# Editing a nanobody against a bacteriophage protein

The target, a bacteriophage protein from Enterobacteriaceae: MFKLSESQLNRMFKSAPVFVVEGGKSIRAYHEITTTDEQGVMTETEFLFCREGDLKQGDIVIVENQRFKVQYIKRNGDNTSDCFITLAGGAHARYR

The starting nanobody, numbered sequentially along its chain: EVQLVESGGGLVQPGGSLTLSCAASGFTSSLSVYAWYRQAPGKKRELVAAIMIADIPDYMDSVKGRFTISRDNAKNSVYLQMNSLRAEDTAVYYCARARRPGSEVDSWGQGTLVTVSS

Computed backbone of the complex, before any changes:
């Protein structure tokens, strides 16, 4: 198993970009966008990789001057979380 | 799937230098951790160096100060610069990848032989 020490995790996030959370705090995170082509459907998955506890479901985070809502959080089991986000008050979604 | 191809192994004298390269192709993420492992005959495969997000390196104690791991994200390549080589560094060197910090290695290269011999 490829595990990182707490010291290594701290150094990794110390270098991470800063994002403002509505309510006045800031967090350090890595913004990830992945695109998958499953069964002919292109899906874009967007999340903030951060330390566990830095964000909670429902938080609004400012990313590139736009408001994003944390939809859900996957705990990774190593004191980090993937915090999945979508535009708050969003673009027209085609859910049919 | 990520495919890893090592190169740069060879025969060098003690005190010499060698650069190993690992070309990665396929799915990759900025979260991925790349590492060099080595295995000498009759010994367990051991972690030599790893590089993670923000190019933060980690090294086994016996190579600190002598080896440097780096990567070039534009070329999807990882490098191991080995200086001040010793006979005990003789091994097959493997490039490895984990999808993210804290996960298991999920991809291995074929290995490249490094022989340090006077």

Every structure and outcome here is a computer prediction, and none has been measured in a lab.

## E104→D

The binder's E104, in CDR3, rests against target M1. If the starting design, our first incumbent, acquires E104→D, which way would binding move?

Probably nowhere: the prediction stays flat, and the edit is set aside. The shorter aspartate still meets target M1, which suggests that the exact length of this acid matters little.

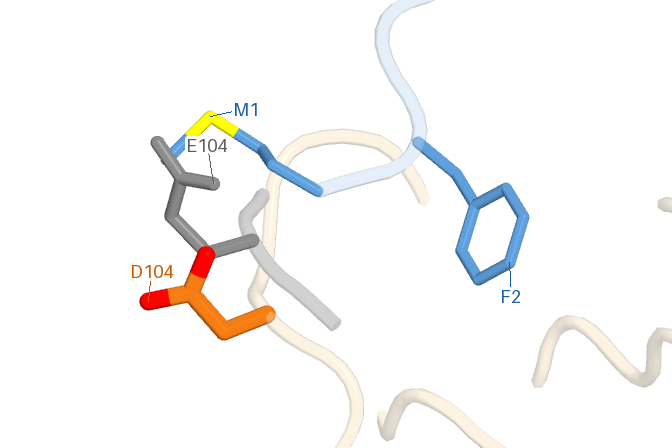
E104→D beside target M1 and F2, with the old side chain gray, the new one orange and target residues blue. The close-ups each come from a single predicted structure, whose polar contacts are dashed; the description keeps to bonds found in a majority of the models.

## T28→I, M52→L and A54→G

In the binder's CDR2, M52 lies against target L4, while A54 grazes target S15 and Y30. T28, in CDR1, has no consistent partner. Do T28→I, M52→L and A54→G make the binder stickier?

No, it is predicted to be about equally sticky, and the incumbent stays. L52 meets target Q8 and M12 instead, G54 still grazes target Y30, and I28 remains unengaged. One nonpolar contact may simply stand in for another.

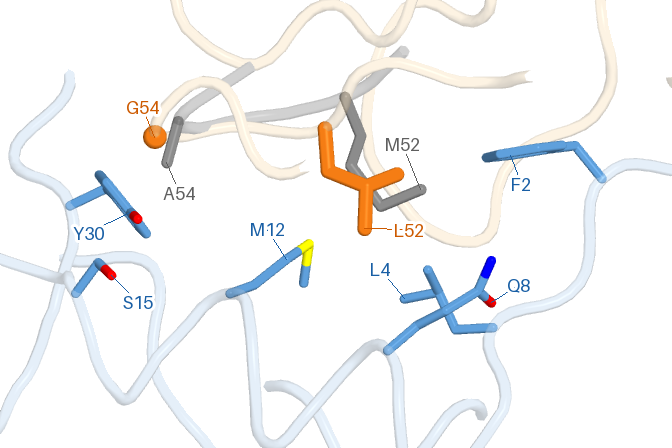
M52→L and A54→G with target L4, Q8, M12, S15 and Y30.

## D58→N, R100→K and E104→P

The binder's D58, in CDR2, brushes target Q8. In CDR3, R100 leans on target F49 and forms a salt bridge with target D82, while E104 meets target M1. Is it true that D58→N, R100→K and E104→P would impair recognition?

Not true: predicted recognition stays steady, and the incumbent remains. K100 keeps both partners and hydrogen-bonds to target N76, P101 reaches target F49, and N58 brushes target F2 and Q8. However, P104 lets go of target M1, and A98 and G102 lose target F2. Gains and losses plausibly cancel.

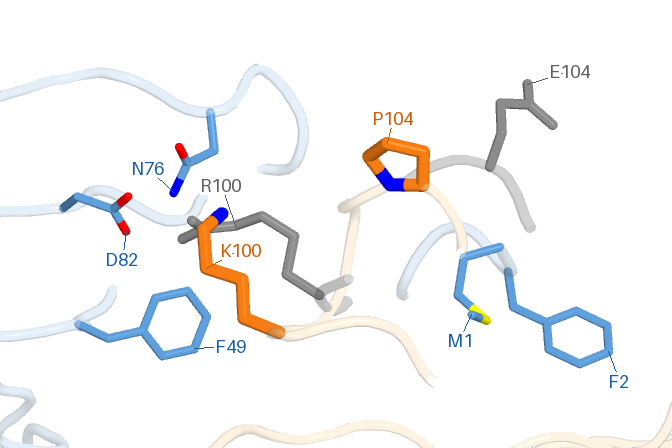
R100→K and E104→P with target M1, F2, F49, N76 and D82.

## R100→K

Suppose the incumbent acquires only R100→K, replacing the arginine that meets target F49 and D82. Where would binding go?

It is expected to stay level, so arginine remains. Lysine preserves the salt bridge to target D82, and binder P101 picks up target F49. Either positive side chain seems able to serve this acid.

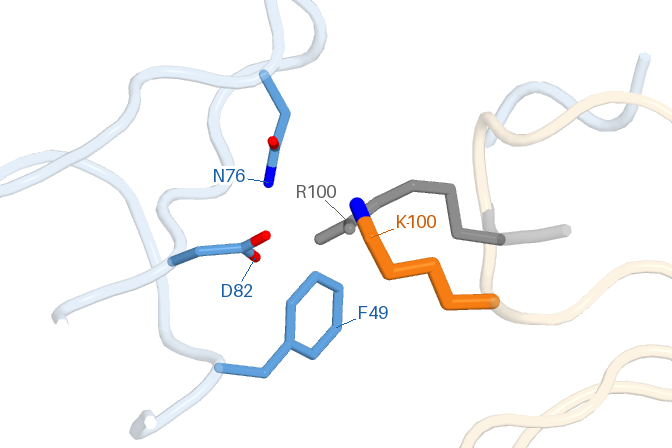
R100→K with target F49, N76 and D82.

## I56→E

The binder's I56, in CDR2, nestles against target R11 and M12. Does I56→E make it stickier?

No, the candidate is predicted to be less sticky and is dropped. It has no reliably modelled placement, so its contacts are unknown. Although glutamate might seem a natural partner for target R11, this spot probably prefers a nonpolar group against the methionine and the arginine's carbon stem.

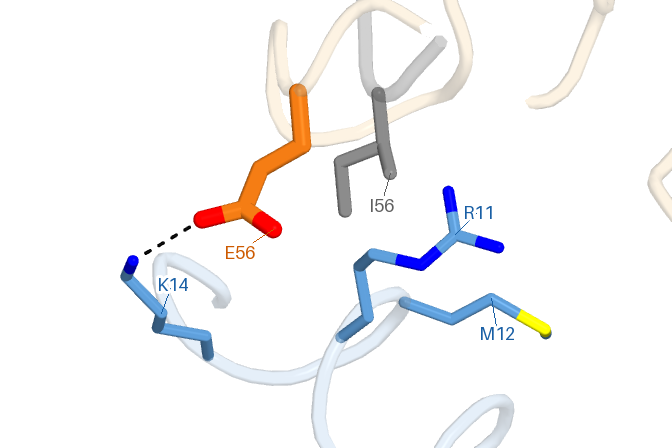
I56→E with target R11, M12 and K14.

## A50→I

The small A50 in the binder's CDR2 sits against target F2. Would A50→I impair recognition?

No, modelled recognition holds steady, and the edit is not kept. I50 only skims target L4, and binder L47, I56 and E104 lose target F2, M12 and M1, respectively. In exchange, binder Y37, M52 and P57 gain target M1, Q8 and R11. The interface appears to absorb the bulk by rearranging.

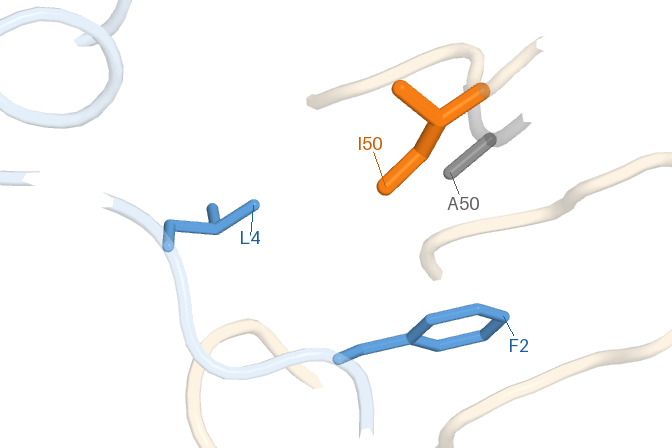
A50→I with target F2 and L4.

## P101→A

The binder's P101, in CDR3, rests on target L4. If the incumbent takes on P101→A, which direction would binding move?

Downward, the prediction says, so proline stays. No trustworthy bound arrangement emerges. Proline's ring restricts the backbone and offers nonpolar surface, and alanine may give up both advantages.

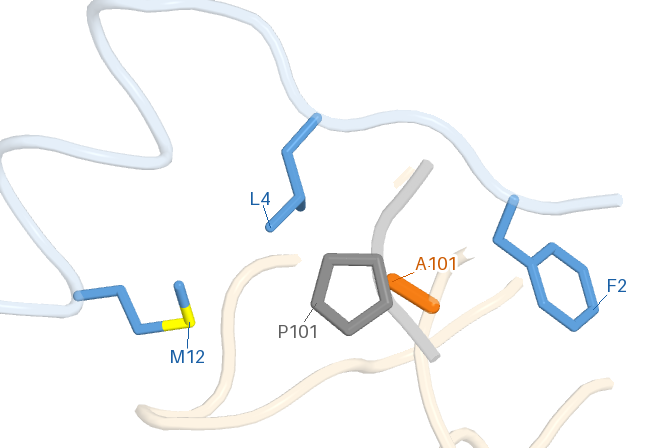
P101→A with target F2, L4 and M12.

## S30→V

In CDR1, the binder's S30 hydrogen-bonds to target E32. Does S30→V make the nanobody stickier?

Yes, it is predicted to be stickier, and this candidate becomes the incumbent. V30 settles against target Y30. Covering an aromatic ring may be worth more than a hydrogen bond for which water competes, and binder S29 bonds to target E32 in this design anyway.

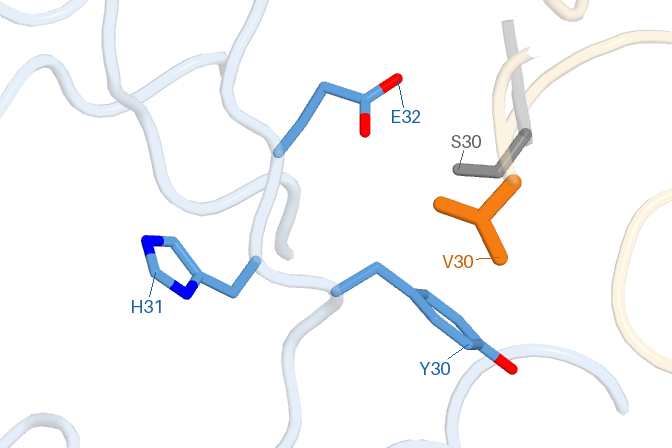
S30→V with target Y30, H31 and E32.

## S29→K, M52→L and A98→W

The binder's S29 in CDR1 bonds to target E32, M52 meets target L4, and A98 in CDR3 touches target F2. Is it fair to say that S29→K, M52→L and A98→W would impair recognition?

Yes, predicted recognition is severely impaired, and the incumbent stands. The candidate cannot be placed with confidence. Tryptophan may crowd target F2, and M52→L is tolerated in an earlier combination, but no single edit can be blamed.

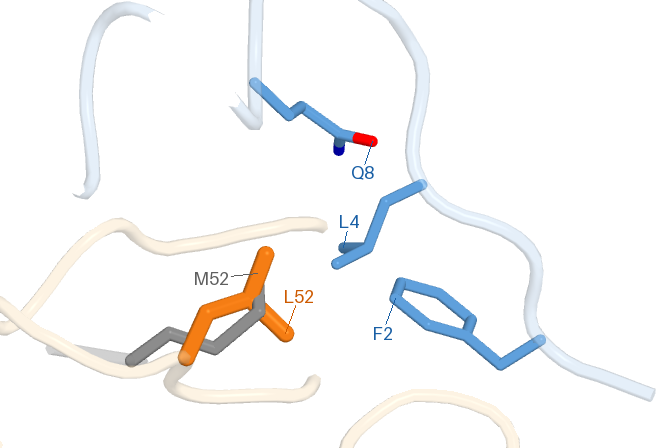
M52→L with target F2, L4 and Q8.

## R100→I

The binder's R100 still forms its salt bridge with target D82. Were it to undergo R100→I, which way would binding head?

Steeply downward, by the prediction, and the edit is discarded. There is no dependable structure to inspect. Since lysine is tolerated here, losing the positive charge opposite target D82 is the likely cause.

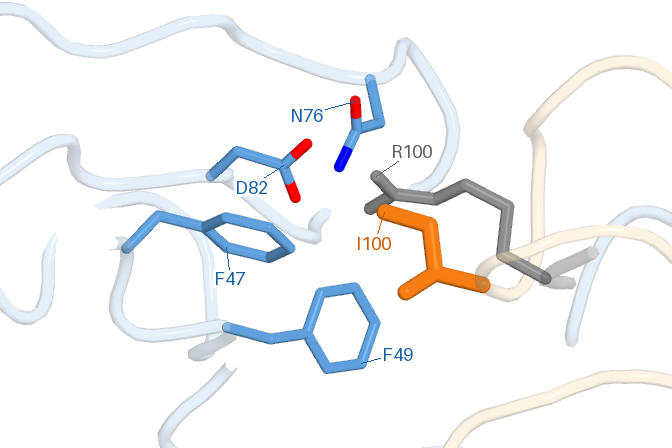
R100→I with target F47, F49, N76 and D82.

## I56→V, R100→K and G102→S

The binder's I56 now lies against target Q8, R11 and M12, and R100 pairs with target D82. G102, in CDR3, shares a backbone hydrogen bond with target F2. Do I56→V, R100→K and G102→S add stickiness?

Yes, computed stickiness rises, and all three join V30 in the new incumbent. V56 keeps the same partners. K100 holds target D82 and meets target F49, though it sits near the like charge of target K74. S102 touches target N76 and D78, with a backbone hydrogen bond to the latter.

The binder also shifts: its L31 gains target Y30, S29 releases target E32, and V33 and A35 leave target F2. The serine's new contacts may help, but the gain cannot be assigned to one edit.

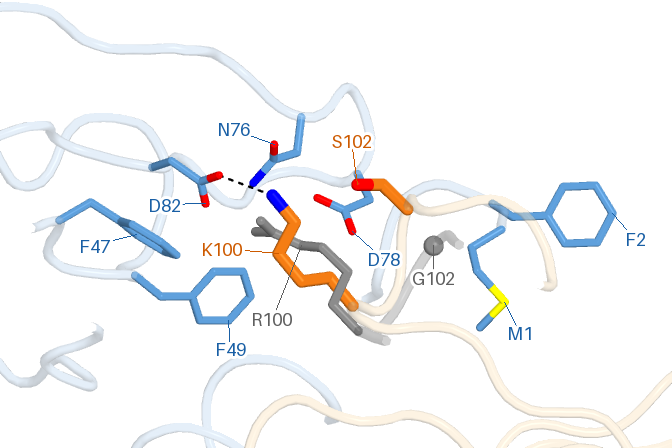
R100→K and G102→S with target F2, F49, N76, D78 and D82.

## S29→G, V56→K and S102→D

The binder's S29 now only brushes target E32, V56 meets target Q8, R11 and M12, and S102 meets target N76 and D78. Would S29→G, V56→K and S102→D harm recognition?

They would, and badly, according to the prediction, so none is kept. No credible placement results. Charge repulsion is a plausible reason, since K56 would face target R11 and D102 would face target D78, though their effects cannot be separated.

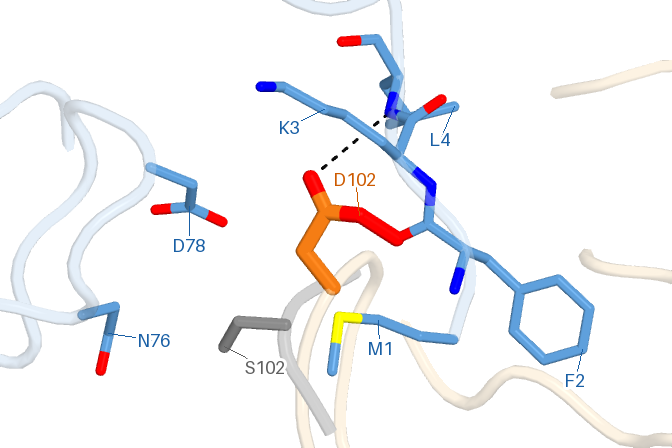
S102→D with target F2, K3, N76 and D78.

## M52→F

The binder's M52 still rests on target L4. If the incumbent acquires M52→F, where would binding move?

Upward, most likely: the prediction improves, and this candidate takes over. F52 spans target F2, L4 and M12. Binder V33 and A35 regain target F2, and P101 forms a backbone hydrogen bond with it. The broad, rigid ring probably fills this hydrophobic patch better than methionine or leucine.

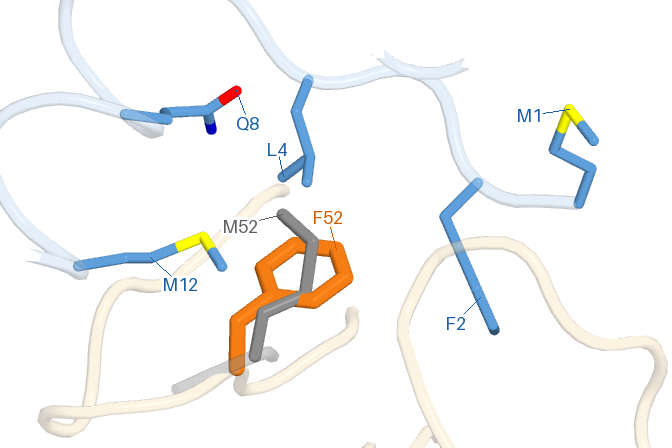
M52→F with target F2, L4, Q8 and M12.

## A54→S, A98→R and E104→A

The binder's A54 now sits on target M12, while A98 and E104 lightly touch target F2 and M1, respectively. Do A54→S, A98→R and E104→A make it stickier?

No, it is predicted to be far less sticky, and the incumbent stays. S54 bonds to the backbone of target M12, R98 presses on target F2, and A104 has no lasting partner. Binder P101 gains target F49, but it and A35 lose target F2, and K100 loses its bond to target N76. Crowding at position 98 could explain both this and the tryptophan candidate, though neither isolates it.

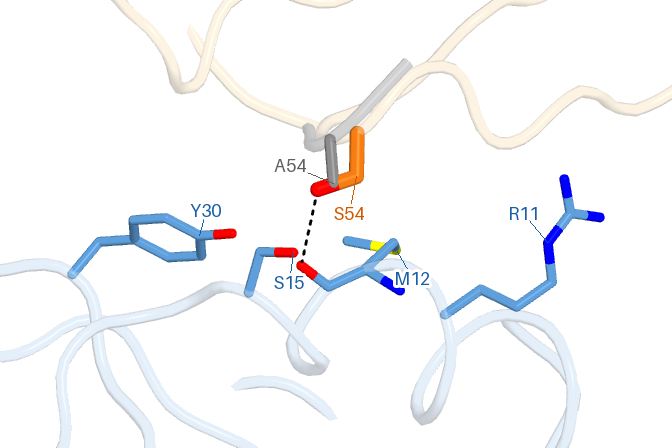
A54→S with target R11, M12, S15 and Y30.

## L31→F

In CDR1, the binder's L31 fits among target Y30, E32, F47 and F49. Is it true that L31→F would impair recognition?

True: modelled recognition falls sharply, so leucine stays. F31 misses target F47 and binder V30 loses target Y30, although S102 gains a bond to the backbone of target N76. The flat ring probably fits this aromatic cluster less well than a compact, branched side chain.

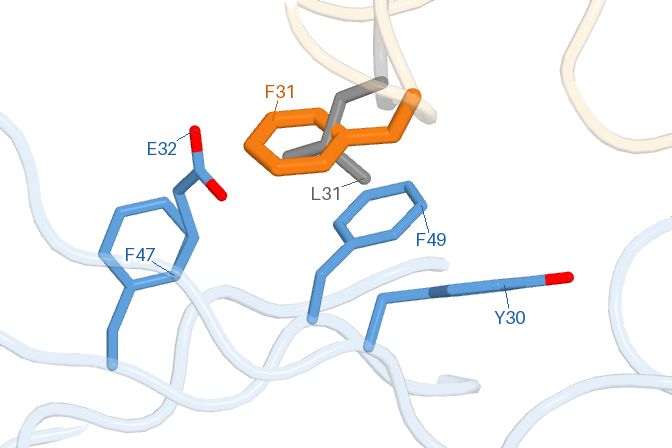
L31→F with target Y30, E32, F47 and F49.

## P101→F

The binder's P101 touches target L4 and bonds backbone to backbone with target F2. With P101→F, which direction would binding take?

It is predicted to drop a long way, and the edit is rejected. F101 reaches target L4, L9, M12, D78 and T80, but the backbone bond disappears. Binder S102 trades target N76 for a hydrogen bond to target D78. With both smaller and larger replacements faring worse, proline's control of loop shape probably matters more than added contact.

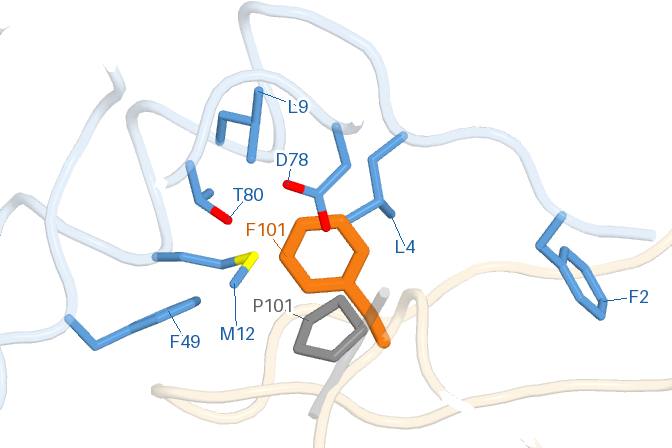
P101→F with target F2, L4, L9, M12, D78 and T80.

## P57→T

The binder's P57, in CDR2, hydrogen-bonds through its backbone to target Q8. Does P57→T make the nanobody stickier?

No, it is expected to be about equally sticky, and the incumbent remains. T57 keeps the bond, which presumably needs no particular side chain. Binder S103 gains a backbone bond with target M1, while F52 loses target M12 and D58 loses a hydrogen bond to target Q8, perhaps an even trade.

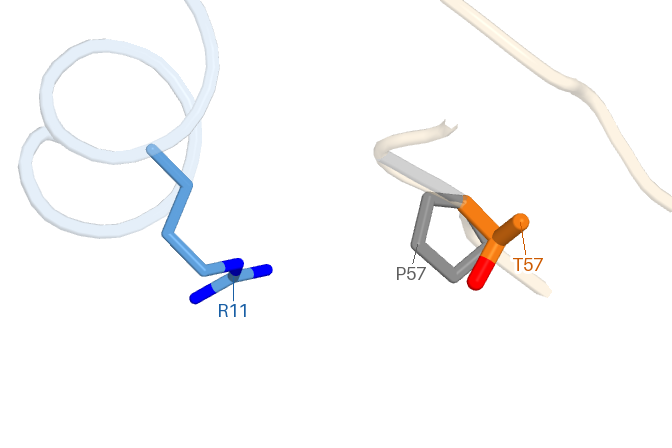
P57→T beside target R11.

## What this target wants from a binder

The best design overall carries S30→V, M52→F, I56→V, R100→K and G102→S: EVQLVESGGGLVQPGGSLTLSCAASGFTSVLSVYAWYRQAPGKKRELVAAIFIADVPDYMDSVKGRFTISRDNAKNSVYLQMNSLRAEDTAVYYCARARKPSSEVDSWGQGTLVTVSS

Its predicted binding is far better than that of the starting nanobody, though the modelled interface is only moderately certain.

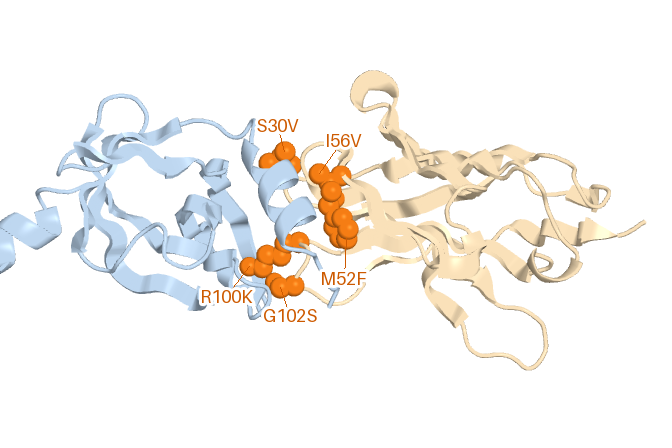
The whole final complex, with the target pale blue, the binder pale orange and side chains that differ from the start as orange spheres.

The predictions favor close-fitting nonpolar side chains on two target patches. For target F2, L4 and M12, they favor an aromatic ring at binder position 52, with binder V33, A35, L47 and A50 around target F2 and valine or isoleucine at 56 beside target R11 and M12. For target Y30, F47 and F49, they favor binder V30 and L31, with binder I53 linking the patches.

In CDR3, they favor a positive charge at 100 opposite target D82, and proline at 101. Serine at 102 sits well beside target N76, although its benefit appears only alongside other edits. Binder positions 57 and 104 seem more forgiving.

The predictions argue against an acid at binder position 56, phenylalanine at 31, removing the charge at 100 and replacing P101. Less certainly, because the evidence comes from combined edits, they also discourage bulk at 98, lysine at 56 and aspartate at 102.